The C-terminal domain-containing NucS endonuclease protein from an unclassified Methanoculleus poses a mixed chemical problem. At the site addressed here, a helix lies beside a strand, and hydrophobic side chains sit among polar groups that give up water when a binder covers them. The binder is a nanobody (VHH). None of its variants has been made or assayed, so all structures and effects on binding are predictions.

Target sequence: MLELHLEDVIRRNFHQLFPDLEIVDKNQHYRTRDGTYIDIFCKHKQDDKYTVIELKRDKSPSSALIQLLDYMNQIMKEFNTDKVTGILICKEIDRRTKSALGAIQGNMPEGSNISVIEFNLKMEYSCM

Starting nanobody sequence: QVQLVESGGGMVQPGGSLRLSCAASGFTFSKTAMSWVRRAPGKGPEWVSTISEMDILTSYADSVKGRFTISRDNAKNTLYLQMNSLKPEDTALYYCATAKGILSRDYQHWGQGTQVTVSS

Modelled complex:
């Protein structure tokens, strides 16, 4: 429930929050060639890069990270590129997930990374 | 004229806590992403944390994650950094800065800095 509100707020304010990114499917989740749905899928405005954004939806941060990696790989295959970045938006990352992410970061292709962004529970909501 | 004035630095023992403040004026604070950046002795600037406009999103450097909390009070035009479990490695001059977005490391305006020293 909170994640649904957060996704809507992020989408409605996307240009302000991520000025260098553009959402591919503005009003819906992106459906990959393999039939899965990505929370928010973006193109970079200035280059041939893609970004996958995963929001925590009642899953542990580690499950969300695994899901993010899977989606990034699917986008790499679909667009024949390794220039895919990931963003995990969660309330708090746990020690185990932080450790796993550290191990993965050191082995990612150049031009590819994963960023963790935390959301604030005291968000102001507006009707859109 | 944009002004950013940091305060709240000082000397603390390892494991201690400090809360930094940054008073902002001369721009629309609530619509601006804000960052904390630190400069340790003999080192270049190191990004610490960023908070988005509207207080929705935050991000942290790996070295401070879980110990530091960035926050803002848009009614008071003030940015904060709560620093807990401080380590000698956190010793630095801490600046607040305006950022172009939550993921940007391109800072447009800087304050004068406030010194944090962690030693026994």
């Amino acid at each position: 429930m909170l994640e649904l509100h957060l996704e809507d707020v992020i989408r409605r304010n996307f240009h302000q929050l991520f000025p260098d990114l553009e959402i591919v499917d503005k009003n819906q989740h992106y459906r990959t060639r393999d039939g899965t749905y990505i929370d928010i899928f973006c193109k970079h405005k200035q280059d041939d890069k893609y970004t996958v954004i995963e929001l925590k939806r009642d899953k542990s941060p580690s499950s969300a990270l695994i899901q993010l990696l899977d989606y990034m790989n699917q986008i790499m295959k679909e667009f024949n590129t390794d220039k895919v970045t990931g963003i995990l938006i969660c309330k708090e990352i746990d020690r185990r997930t932080k450790s796993a992410l550290g191990a993965i970061q050191g082995n990612m292709p150049e031009g590819s990374n994963i960023s963790v962004i935390e959301f604030n529970l005291k968000m102001e909501y507006s009707c859109m | 004229q944009v002004q950013l004035v940091e305060s709240g630095g000082g000397m603390v023992q390892p494991g201690g806590s400090l809360r930094l403040s940054c008073a902002a004026s001369g721009f629309t604070f609530s619509k601006t992403a804000m960052s904390w950046v630190r400069r340790a002795p003999g080192k270049g600037p190191e990004w610490v944390s960023t908070i988005s406009e509207m207080d929705i999103l935050t991000s942290y450097a790996d070295s401070v994650k879980g110990r530091f909390t960035i926050s803002r009070d848009n009614a008071k035009n003030t940015l904060y950094l709560q620093m807990n479990s401080l380590k000698p490695e956190d010793t630095a001059l801490y600046y607040c800065a305006t950022a172009k977005g939550i993921l940007s490391r391109d800072y447009q305006h800087w304050g004068q800095g406030t010194q944090v020293t962690v030693s026994s």

Residues are numbered sequentially along each chain, without an antibody numbering scheme. Each trial is compared with the working design, the highest-ranked sequence up to that point.

The first trial puts histidine in place of Ile56, a CDR2 residue that rests against the target's Val9 and shares a backbone hydrogen bond with its Asn120. The variant ranks far lower and has no reliable binding pose. A polar ring probably substitutes poorly for an aliphatic side chain beside valine, and Ile56 stays.

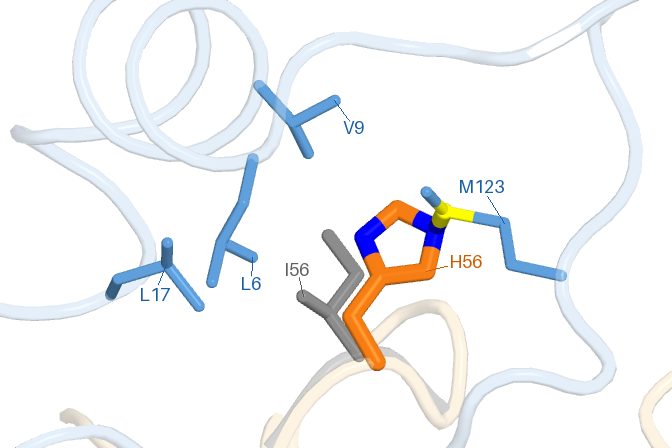
Histidine in place of Ile56 near target Leu6, Val9, Leu17 and Met123, with the old side chain gray, the new one orange and target residues blue. These views use one predicted model apiece and draw its polar contacts as dashes; some don't hold up in repeat predictions, and the text doesn't count them.

The second trial tests histidine in place of Asp55, which hydrogen-bonds to target Asn120 through both its backbone and its side chain. This mutation also ranks far lower and is dropped. The complex is too uncertain to describe, but histidine may be unable to reproduce the aspartate's bonding geometry.

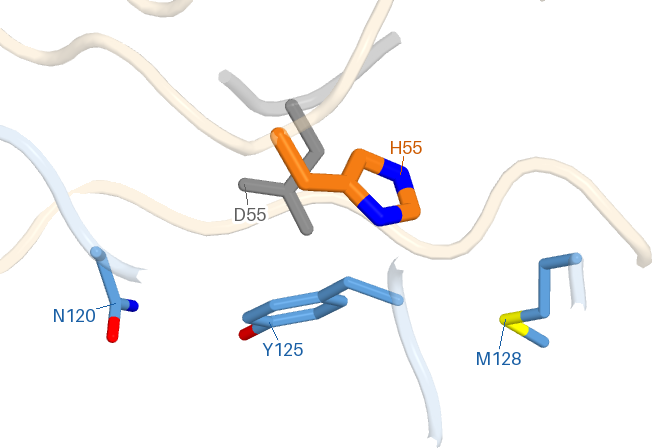
Histidine in place of Asp55, with target Asn120, Tyr125 and Met128.

Next comes tyrosine in place of Ser59, a CDR2 residue that only grazes Val116 and Ile117 on the target strand. The result ranks higher and becomes the working design. Tyr59 lies against target Ser115, Val116 and Ile117 and hydrogen-bonds to Ser115, while the binder's Ile102 gains a backbone hydrogen bond with target Leu17. The larger side chain likely helps by covering surface that serine can hardly reach.

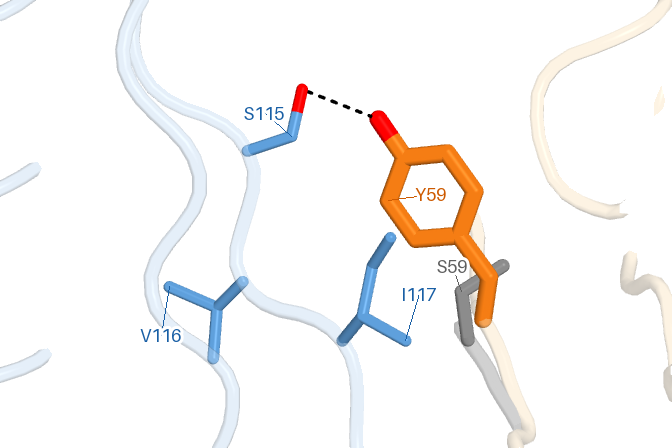
Tyrosine in place of Ser59, with target Ser115, Val116 and Ile117.

The fourth trial introduces histidine in place of Thr58, whose backbone pairs with that of target Glu118. It ranks higher, and His58 is carried forward alongside Tyr59. The backbone hydrogen bond persists, and the histidine now contacts target Asn120. That addition, made without disturbing the pairing, plausibly explains the gain.

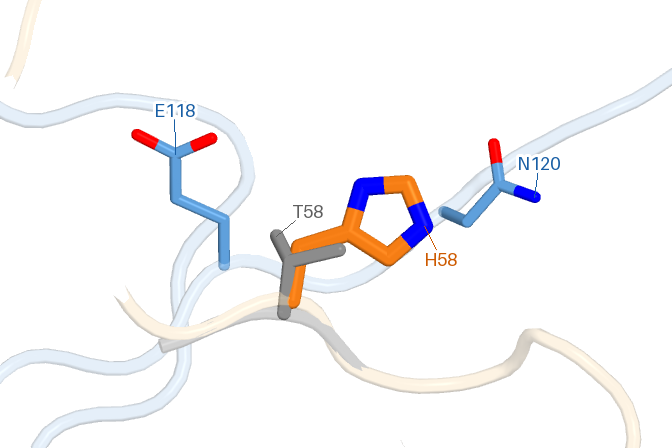
Histidine in place of Thr58, with target Glu118 and Asn120.

In CDR3, the fifth trial puts tyrosine in place of Ile102. Besides its backbone bond to target Leu17, the isoleucine sits against target Phe18 and Ile117. Tyrosine ranks far lower and is not kept. No dependable pose emerges, so it is only an inference that the long, rigid phenol cannot fit the available space.

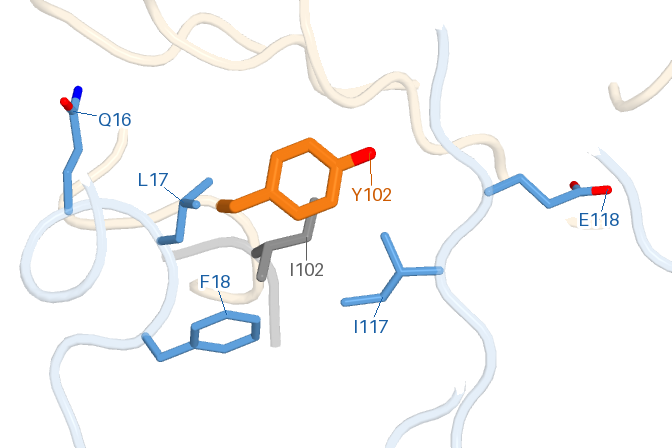
Tyrosine in place of Ile102, with target Gln16, Leu17, Phe18, Ile117 and Glu118.

The sixth trial has proline in place of Gly101, a CDR3 residue in faint contact with target Gln16, Leu17 and Pro19. The variant ranks far lower than the working design, and its placement on the target is uncertain. Proline restricts the backbone and removes an amide hydrogen, so it may prevent a loop shape that glycine allows.

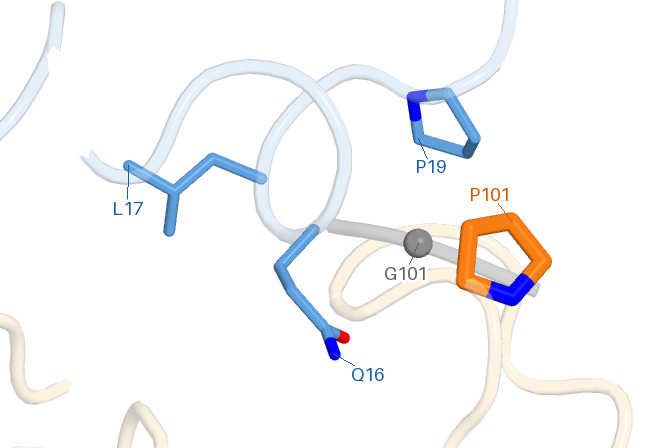
Proline in place of Gly101, with target Gln16, Leu17 and Pro19.

Leucine in place of Ile102 follows, changing the branching of the side chain that meets target Phe18 and Ile117. It ranks lower, so isoleucine remains. Leu102 keeps both contacts and the backbone bond to target Leu17, although the binder's Met54 loses contact with target Asn13. The local contacts do not explain the decline; isoleucine may simply fit the surface or support the loop better.

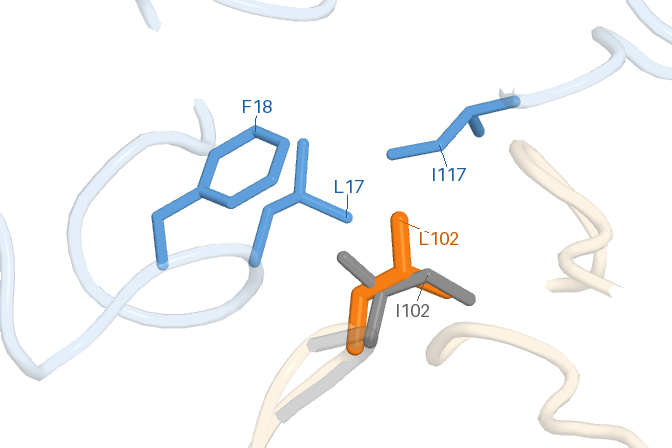
Leucine in place of Ile102, with target Leu17, Phe18 and Ile117.

The eighth trial tests phenylalanine in place of Gly101, which skims the target around Leu17 and Pro19. This design ranks lower and is set aside. The ring meets target Pro19 and the binder's Leu103 gains contact with target Ile117, but the backbone bond between binder Ile102 and target Leu17 disappears. Making room for a side chain seems to shift CDR3 at a cost that the new contacts do not repay.

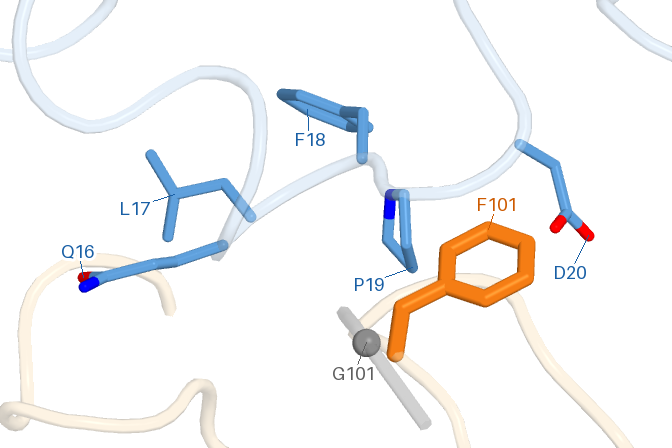
Phenylalanine in place of Gly101, with target Gln16, Leu17, Phe18, Pro19 and Asp20.

Back in CDR2, the ninth trial puts glutamate in place of Leu57, which nestles among target Leu17, Phe18, Ile89, Ile117 and Phe119. The mutation ranks far lower, yields no trustworthy complex and is discarded. The likely cause is the penalty for taking a carboxylate out of water and surrounding it with nonpolar side chains.

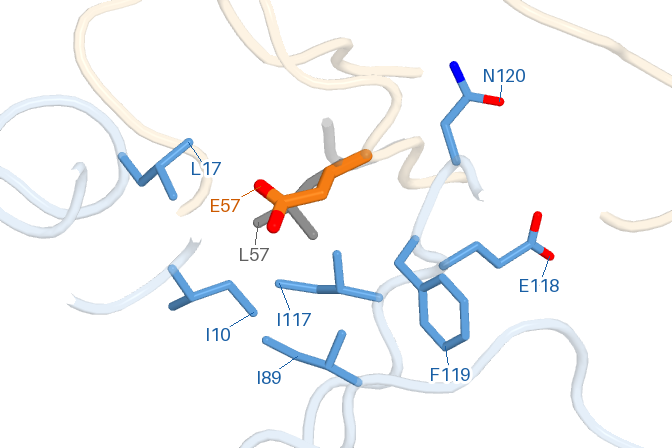
Glutamate in place of Leu57, overlaid on the working design's pose, with target Ile10, Leu17, Ile89, Ile117 and Phe119.

The tenth trial uses glycine in place of Asp55, removing the side chain from a residue hydrogen-bonded to target Asn120. It ranks far lower, and aspartate is retained. Gly55 hardly reaches Asn120, and the hydrogen bonds are gone. The binder's Met54, Ile56 and Leu57 also lose their respective contacts with target Asn13, Val9 and Ile89. Taken with the histidine result, this suggests that aspartate both supplies a specific polar interaction and helps position its neighbors.

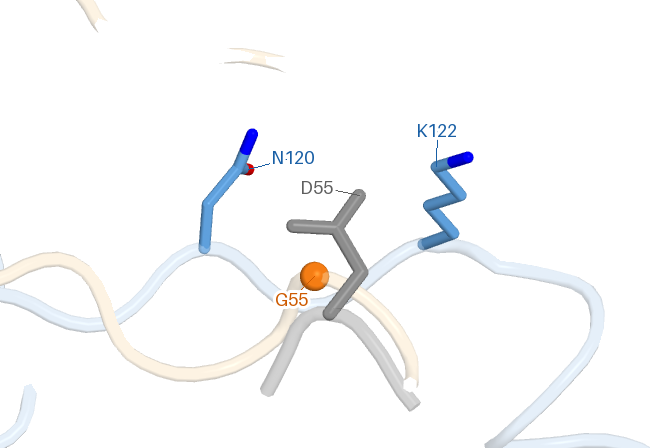
Glycine in place of Asp55, with target Asn120 and Lys122.

Asparagine in place of Leu57 is the eleventh trial, setting a neutral amide of similar size where leucine meets the target's cluster of nonpolar residues. The variant ranks far lower and cannot be placed with confidence, so Leu57 stays. Charge alone therefore seems not to be the issue here, since an amide would also need hydrogen-bond partners that these side chains cannot offer.

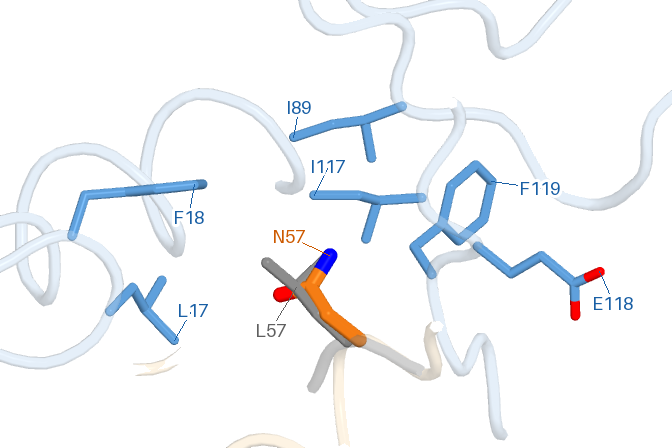
Asparagine in place of Leu57, overlaid on the working design's pose, with target Leu17, Phe18, Ile89, Ile117 and Phe119.

The twelfth trial puts leucine in place of Glu53, a CDR2 residue lying against Gln16 on the target helix. Leucine ranks higher and joins the working design. It keeps the Gln16 contact and adds one with target Leu17, although the binder's Met54 no longer rests on target Asn13. A nonpolar side chain probably covers this part of the helix more favorably than a carboxylate, and the Met54 contact appears dispensable.

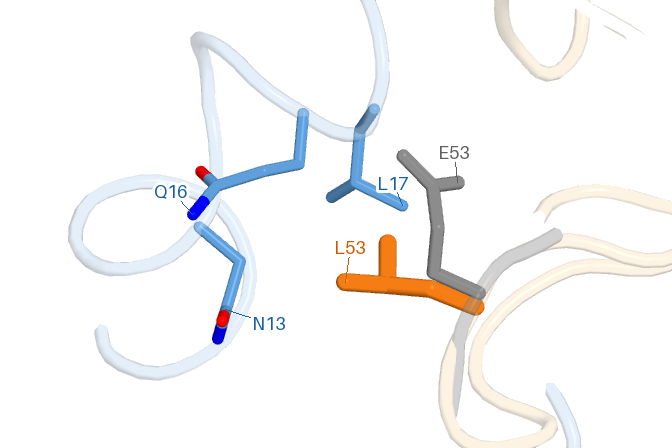
Leucine in place of Glu53, with target Asn13, Gln16 and Leu17.

The thirteenth trial tests tryptophan in place of Gly101, which still only brushes target Gln16, Leu17 and Pro19. The result ranks lower, leaving glycine in the working design. Trp101 contacts target Phe18 and Pro19, while binder Asp62 engages target Lys98 and binder Leu103 trades target Phe18 for Ile87. However, target Leu17 loses both its contact with binder Leu57 and its backbone bond with binder Ile102. As with phenylalanine, added bulk appears to displace existing interactions.

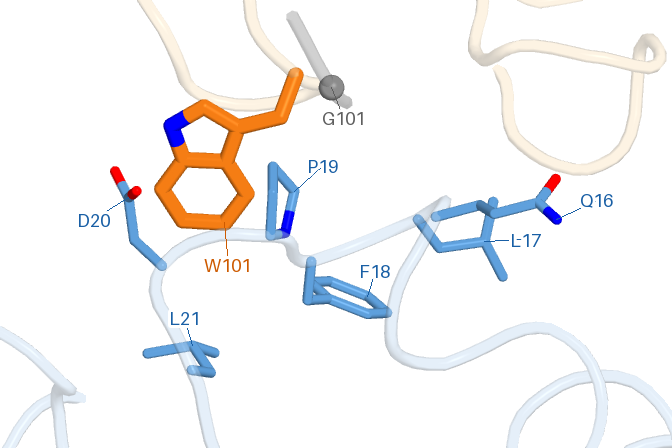
Tryptophan in place of Gly101, with target Gln16, Leu17, Phe18, Pro19, Asp20 and Leu21.

The fourteenth trial introduces asparagine in place of Ile56. In the current working design, this isoleucine touches target Val9, Asn13 and Leu17 and maintains its backbone bond with target Asn120. Asparagine ranks far lower and is rejected, with no reliable pose to inspect. The outcome matches that of histidine and suggests that this face of the helix needs a nonpolar partner.

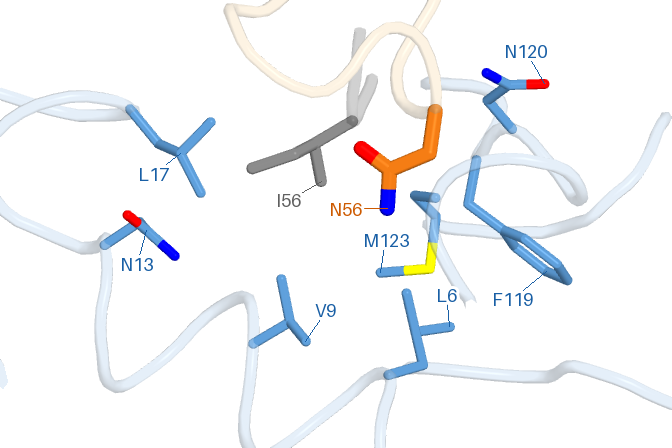
Asparagine in place of Ile56, overlaid on the working design's pose, with target Val9, Asn13, Leu17, Phe119 and Asn120.

The fifteenth trial puts tryptophan in place of Leu57, which remains in contact with target Leu17, Phe18, Ile89, Ile117 and Phe119. This variant ranks far lower and is not adopted. Its binding geometry is unresolved, but the indole is probably too large for the pocket. Together with glutamate and asparagine, it points to limits on size as well as polarity.

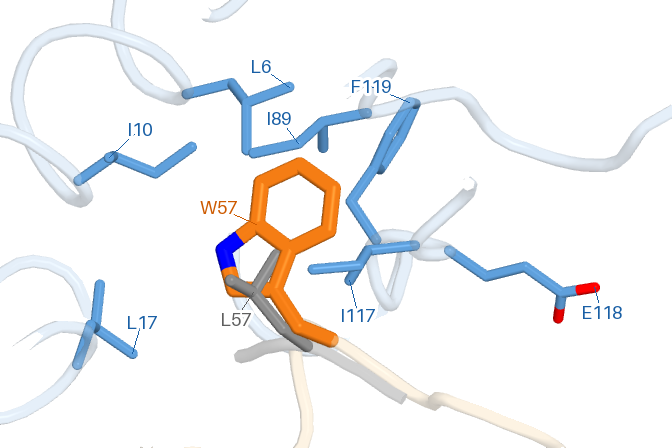
Tryptophan in place of Leu57, overlaid on the working design's pose, with target Leu6, Ile10, Leu17, Ile89, Ile117 and Phe119.

The best design of the series carries leucine in place of Glu53, histidine in place of Thr58 and tyrosine in place of Ser59. It ranks far higher than the starting nanobody, and its interface is predicted with confidence.

Final nanobody sequence: QVQLVESGGGMVQPGGSLRLSCAASGFTFSKTAMSWVRRAPGKGPEWVSTISLMDILHYYADSVKGRFTISRDNAKNTLYLQMNSLKPEDTALYYCATAKGILSRDYQHWGQGTQVTVSS

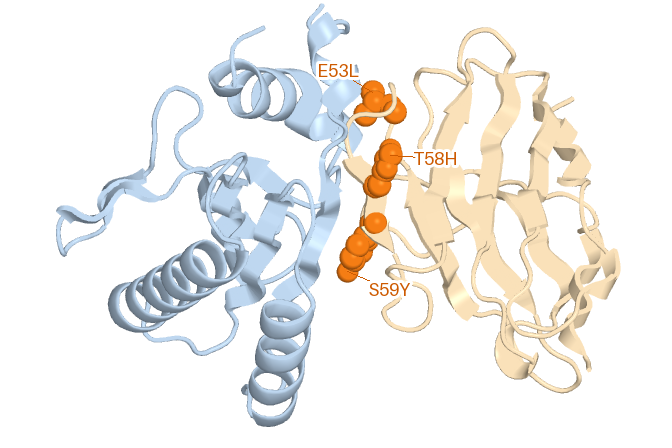
The whole final complex, with the target pale blue, the binder pale orange and the changed side chains Leu53, His58 and Tyr59 as orange spheres.

Against this target, the predictions favor a binder whose CDR2 pairs with the target backbone, through Ile56 to target Asn120 and His58 to target Glu118, while filling the nonpolar surface between strand and helix. Binder positions 56 and 57 do best with medium-sized aliphatic side chains, isoleucine against the helix and leucine in the pocket, and position 55 with an aspartate that hydrogen-bonds to target Asn120. Around this core, the favored side chains extend coverage: leucine at 53 over target Leu17, histidine at 58 against target Asn120, and tyrosine at 59 along target Ser115 to Ile117. The framework's Tyr60 contacts target Glu118 and its Lys65 forms a salt bridge with the same residue, though no trial tests either.

In CDR3, the predictions favor glycine at 101 and isoleucine at 102, with the latter bonded to the backbone of target Leu17 and seated against target Phe18 and Ile117. They disfavor polar residues at binder positions 56 and 57, large aromatic rings at 57 and 102, even the change to leucine at 102, loss of Asp55, and proline or bulky side chains at 101. Added contacts are expected to improve binding mainly when they leave the hydrophobic core and the backbone hydrogen bonds intact.